# Designing a minibinder for a PEP-CTERM domain protein

The target is a PEP-CTERM sorting domain-containing protein from unclassified Synechococcales, possibly just one domain of it. The site centers on a β-strand and the neighboring hydrophobic and charged side chains.

Target sequence: MISSGEFTETFVTSARVGGRSTYELGVLNPQNHLLPDRQAQFAWVSGQVVNFSLEYDGSVVKYSVGNQLLSTTTFSGRATDLFIRTRAANQSSIRLGNLMLTDATGALSIANTGSAGSDDSDIDYVRLQGLTGPFTITGSSVMSWTGTAPTQSALIYQFKVGTSTAVPEPASLAAIALIGAAGLNLRRRSL

Starting 64-residue binder: GRPISILKAKVKPKSPSGNILDAEREIYRLFIKYGKDPKKLLREIDKLKDKGYKVESSASVEVV

Nothing here is measured: structures and outcomes are all computed predictions.

Initially, the binder's first strand pairs with the target's Ile123–Gln129, its first helix covers the target's Phe83 and Tyr125, and its second helix touches the target's C-terminal tail. Each candidate modifies the baseline, the best design so far. Substitutions always concern binder residues.

## The paired strand and the helices

Do histidine in place of Leu7 and leucine in place of Pro38 strengthen or weaken the predicted complex? They weaken it greatly. His7 keeps its backbone pairing with the target's Arg127 but no longer packs against Gln129. Leu38 loses proline's contact with the target's Ile176, and the binder shifts.

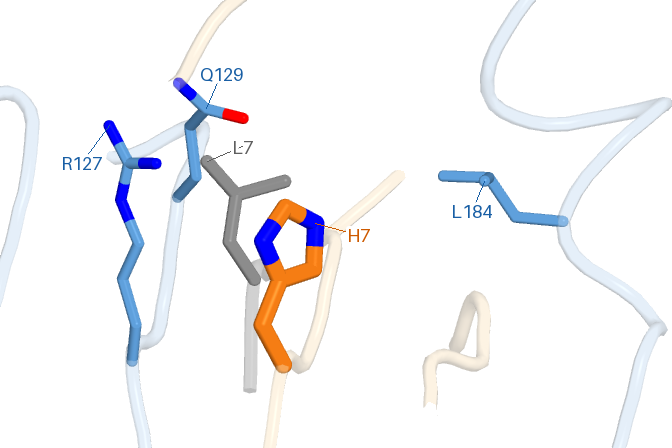
Histidine in place of Leu7 near target Arg127 and Gln129, with the old side chain gray, the new orange and the target's residues blue. The close-ups each come from a single predicted structure, whose polar contacts are dashed; some don't hold up in repeat predictions, and the text doesn't count them.

Do lysine in place of Ser5, aspartate in place of Phe31 and phenylalanine in place of Leu42 compromise predicted binding? Yes, severely. No reliable placement emerges. Ser5 ordinarily hydrogen-bonds to the target's Gln129, Phe31 rests against Phe83 and Tyr125, and Leu42 meets Leu186. Putting a charge against those aromatic rings is one plausible cost.

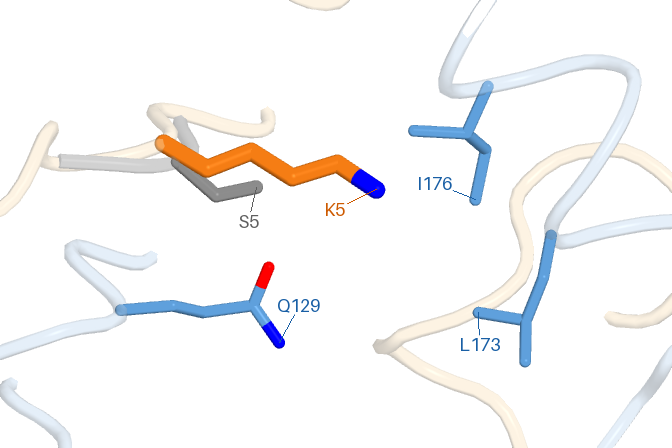
Lysine in place of Ser5, with target Gln129, Leu173 and Ile176.

Would you expect threonine in place of Ala9, valine in place of Ile32 and arginine in place of Ala59 to help engagement? No, they should hinder it badly. Thr9 still pairs with the target's Tyr125, while the shorter Val32 keeps the target's Phe7 but loses its Ile2. Arg59 finds no lasting partner, and strand packing thins as the binder moves.

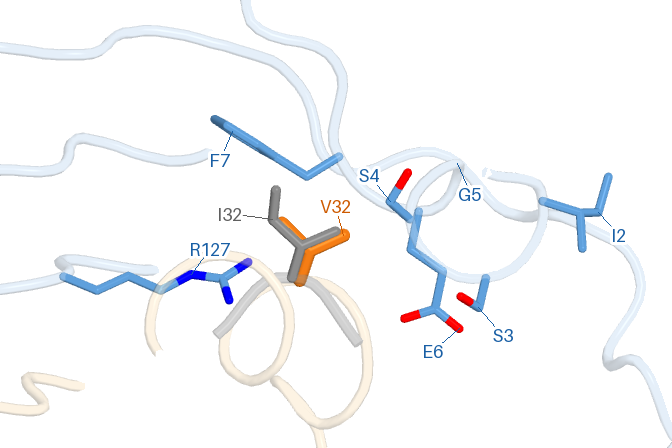
Valine in place of Ile32, with target Ile2, Phe7 and Arg127.

Do glutamine in place of Tyr28, leucine in place of Lys39 and lysine in place of Glu56 strengthen or weaken the modelled complex? Neither, so the baseline stays. Gln28 hydrogen-bonds to the target's Tyr125 but gives up tyrosine's contacts with Ile2, Glu9, Phe83 and Lys160. Leu39 adds the target's Ala175 alongside Ile179, perhaps compensating, while Lys56 makes no stable contact.

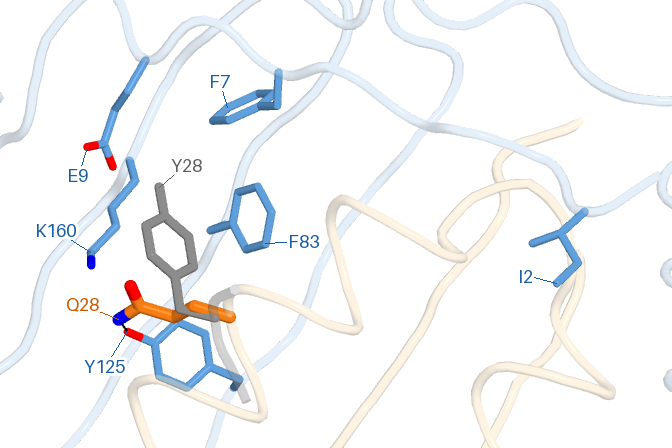
Glutamine in place of Tyr28, with target Glu9, Phe83, Tyr125 and Lys160.

Do tyrosine in place of Leu7, tryptophan in place of Leu42 and isoleucine in place of Val63 compromise predicted binding? Yes, heavily. Tyr7 retains backbone pairing but loses packing against the target's Arg127 and Gln129. Trp42 leaves the target's Leu186, Ile63 has no persistent contact, and the binder shifts. Extra bulk buys no extra packing at these positions.

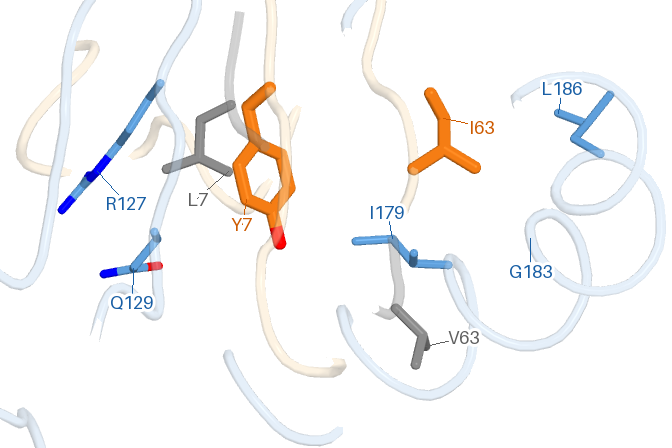
Tyrosine in place of Leu7 and isoleucine in place of Val63, with target Arg127, Gln129 and Leu186.

## Around the target's arginines

Would you expect alanine in place of Pro13 and arginine in place of Ile20 to help engagement? No, they should hinder it considerably. Ala13 trades contact with the target's Asp120 for a backbone hydrogen bond to Ser121. Arg20 abandons isoleucine's packing on the target's Ser121 and Ile123 and approaches Arg87, where like charges probably repel.

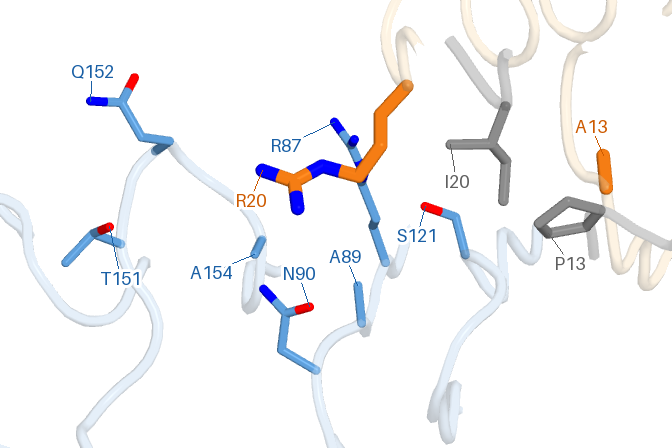
Arginine in place of Ile20 and alanine in place of Pro13, with target Arg87 and Ser121.

Do methionine in place of Lys8, arginine in place of Glu24 and lysine in place of Ser60 strengthen or weaken the predicted complex? They weaken it. Met8 still touches the target's Val126, and Lys60 has no regular partner. The likeliest cause is Arg24, which replaces a salt bridge to the target's Arg85 with positive charge beside Arg85 and Arg87.

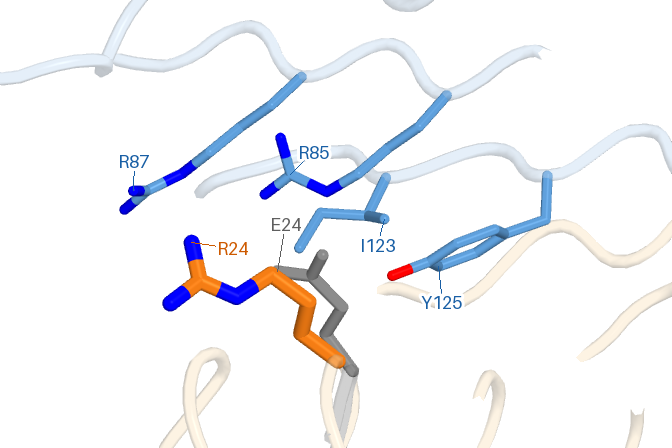
Arginine in place of Glu24, with target Arg85, Arg87, Ile123 and Tyr125.

Do isoleucine in place of Leu7, asparagine in place of Phe31 and proline in place of Glu62 compromise modelled binding? Yes, sharply. Ile7 loses packing against the target's Arg127 and Gln129, and the small, polar Asn31 keeps Phe83 but loses Tyr125. Pro62 still meets the target's Leu108, though proline generally disrupts strands.

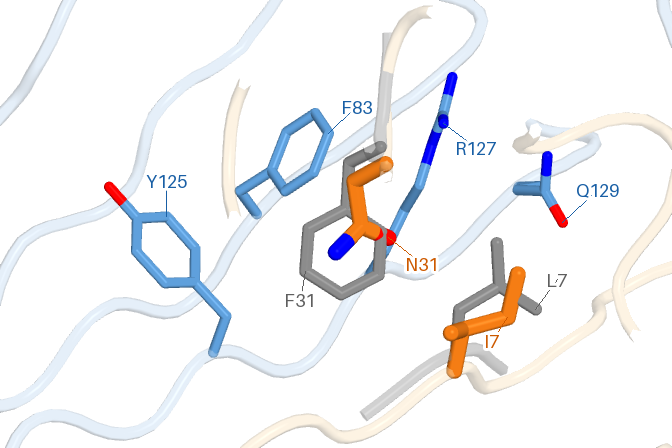
Isoleucine in place of Leu7 and asparagine in place of Phe31, with target Phe83, Tyr125, Arg127 and Gln129.

## The rim of the interface

Would you expect isoleucine in place of Arg2 and glycine in place of Lys36 to help engagement? No, they should hinder it markedly. The binder's Ile2 touches the target's Thr132 as arginine does, while Gly36 loses Ala166. These modest changes hardly explain so large a drop.

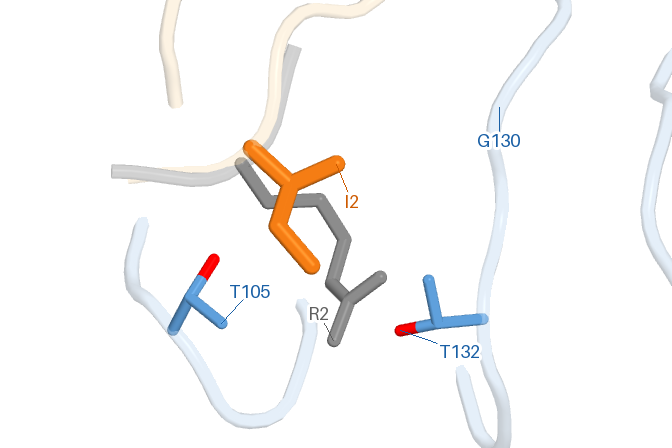
Isoleucine in place of Arg2, with target Thr105, Gly130 and Thr132.

Do glycine in place of Lys36, serine in place of Pro38 and proline in place of Ala59 strengthen or weaken the predicted complex? They weaken it greatly. Gly36 loses the target's Ala166, Ser38 loses Ile176, and Pro59 makes no lasting contact. Packing along the paired strand also thins, possibly because changing glycine and proline content disturbs the binder's fold.

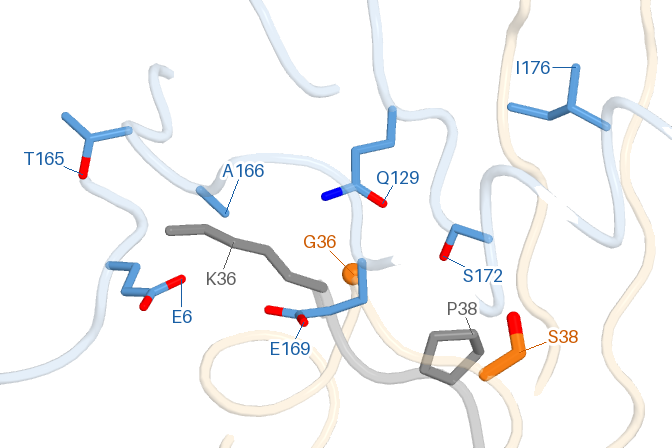
Glycine in place of Lys36 and serine in place of Pro38, with target Gln129, Ala166 and Ile176.

Do phenylalanine in place of Leu21, valine in place of Ile32 and lysine in place of Glu62 compromise predicted binding? No, they improve it, and this candidate becomes the baseline. Where leucine only grazes the target's Arg87 and Ile123, Phe21 packs against both, plausibly helped by its broad ring. Val32 contacts the target's Glu6 and Phe7, and Lys62 keeps Leu108 while hydrogen-bonding to Ser109's backbone. Val32 also appears in an earlier, much weaker candidate, and no substitution can be credited alone.

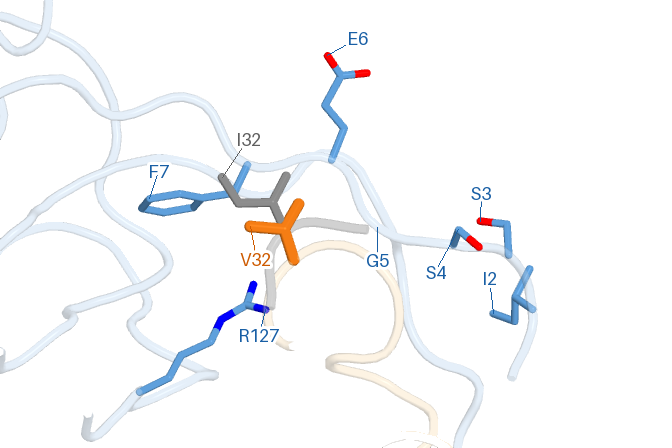
Valine in place of Ile32, with target Ile2, Glu6 and Phe7.

## Along the paired strand

Would you expect tyrosine in place of Lys10 and aspartate in place of Leu42 to help engagement? No, they should hinder it. Tyr10 touches the target's Asp124 and Arg189 but forfeits lysine's salt bridges to Asp122 and Asp124, suggesting that this acidic stretch prefers positive charge. Position 42 now lacks a stable target contact with either residue.

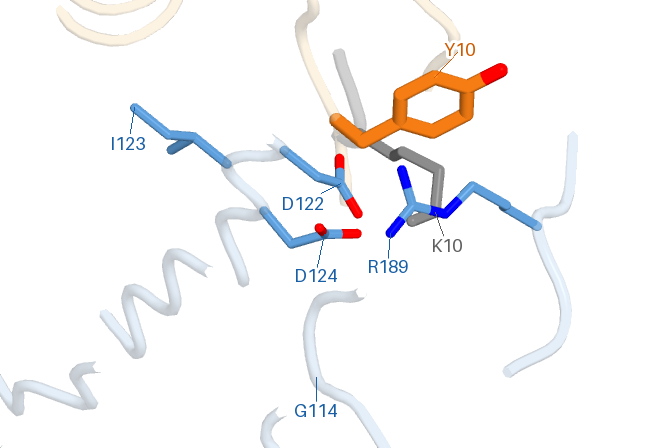
Tyrosine in place of Lys10, with target Asp122, Asp124 and Arg189.

Do asparagine in place of Pro13, tyrosine in place of Asp46 and lysine in place of Ser60 strengthen or weaken the modelled complex? They weaken it substantially. Like alanine earlier, Asn13 exchanges the target's Asp120 for backbone pairing with Ser121. Tyr46 gains the target's Arg188, Lys60 brushes Ala182, and the binder shifts. Proline's rigidity may matter more than the added bonding.

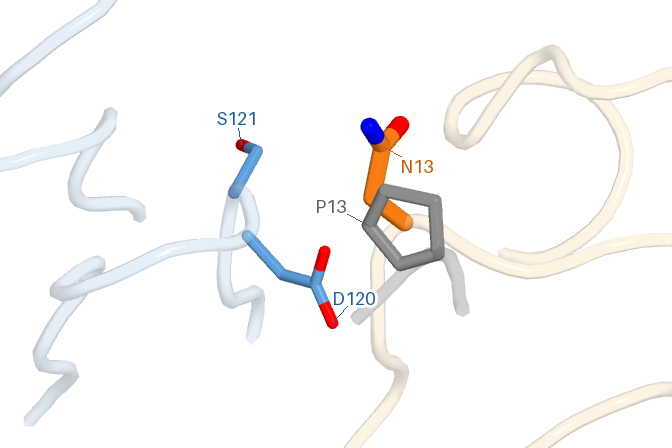
Asparagine in place of Pro13, with target Asp120 and Ser121.

Do isoleucine in place of Pro3 and glutamate in place of Lys33 compromise predicted binding? No, they improve it, and both join the baseline. Unlike proline, Ile3 has a backbone NH to donate, and it pairs with the target's Gln129. The strand slides by two residues, so the binder's Ser5 now pairs with the target's Arg127. Glu33, like lysine, only skims the target, making Ile3 the likelier, though unproven, cause.

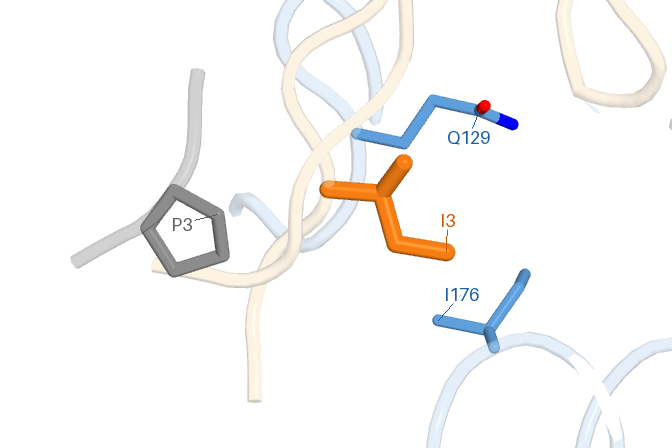
Isoleucine in place of Pro3, with target Gln129 and Ile176 and the old binder overlaid on the new pose.

Would you expect proline in place of Ile6, asparagine in place of Lys12 and tyrosine in place of Phe31 to help engagement? No, they should hinder it. Asn12 loses lysine's salt bridge to the target's Asp119. Pro6 remains at the fringe of the target's Tyr125 and Val126 but may distort the strand. Tyr31 preserves packing on the target's Phe83, Tyr125 and Arg127 and adds a hydrogen bond to Arg127's backbone.

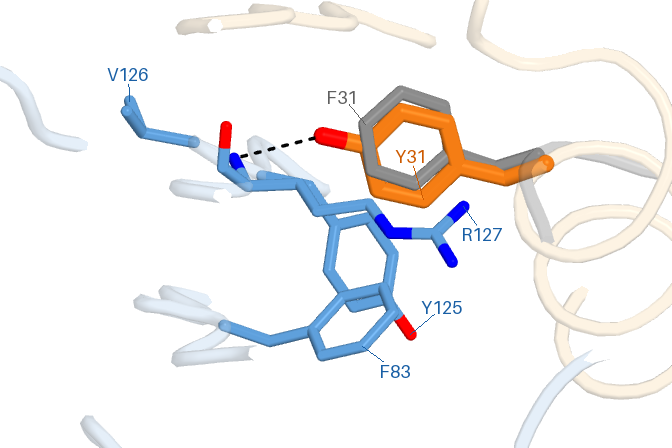
Tyrosine in place of Phe31, with target Phe83, Tyr125 and Arg127.

## The whole interface

The best design carries Ile3, Phe21, Val32, Glu33 and Lys62. It is predicted to bind far better than the start, with a confidently modelled interface.

Final sequence: GRIISILKAKVKPKSPSGNIFDAEREIYRLFVEYGKDPKKLLREIDKLKDKGYKVESSASVKVV

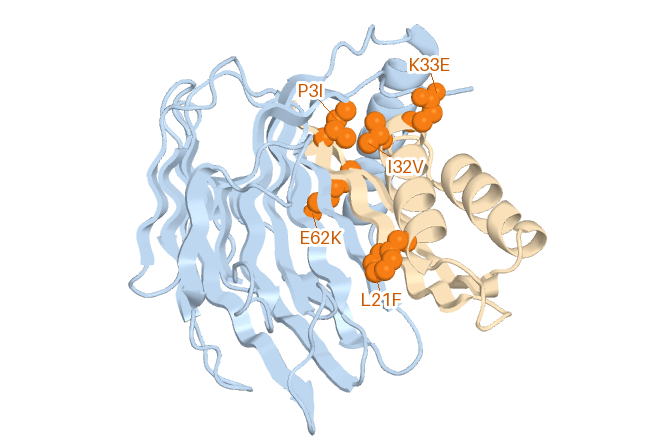
The final complex, with the target pale blue, the binder pale orange and side chains that differ from the start as orange spheres.

The predictions favor a binder strand whose positions 3, 5, 7, 9 and 11 pair with the target's backbone from Gln129 to Ser121. They favor positive side chains along it: Arg2 for the target's Asp103, and lysines 8, 10 and 12 for its Asp124, Asp122 and Asp119.

On the binder's first helix, they favor acidic Glu24 facing the target's Arg85 and Arg87, aromatic Phe21 against Arg87, and hydrophobic Phe31 and Val32 against Phe83. The binder's Tyr28 makes broad contact but appears replaceable, at least alongside other substitutions.

Because substitutions come in groups, the cautions are inferences. The predictions disfavor positive charge at binder positions 20 and 24, small polar residues at 31, proline within the paired strand, and replacing Leu7, Pro13 or the lysines facing the target's aspartates.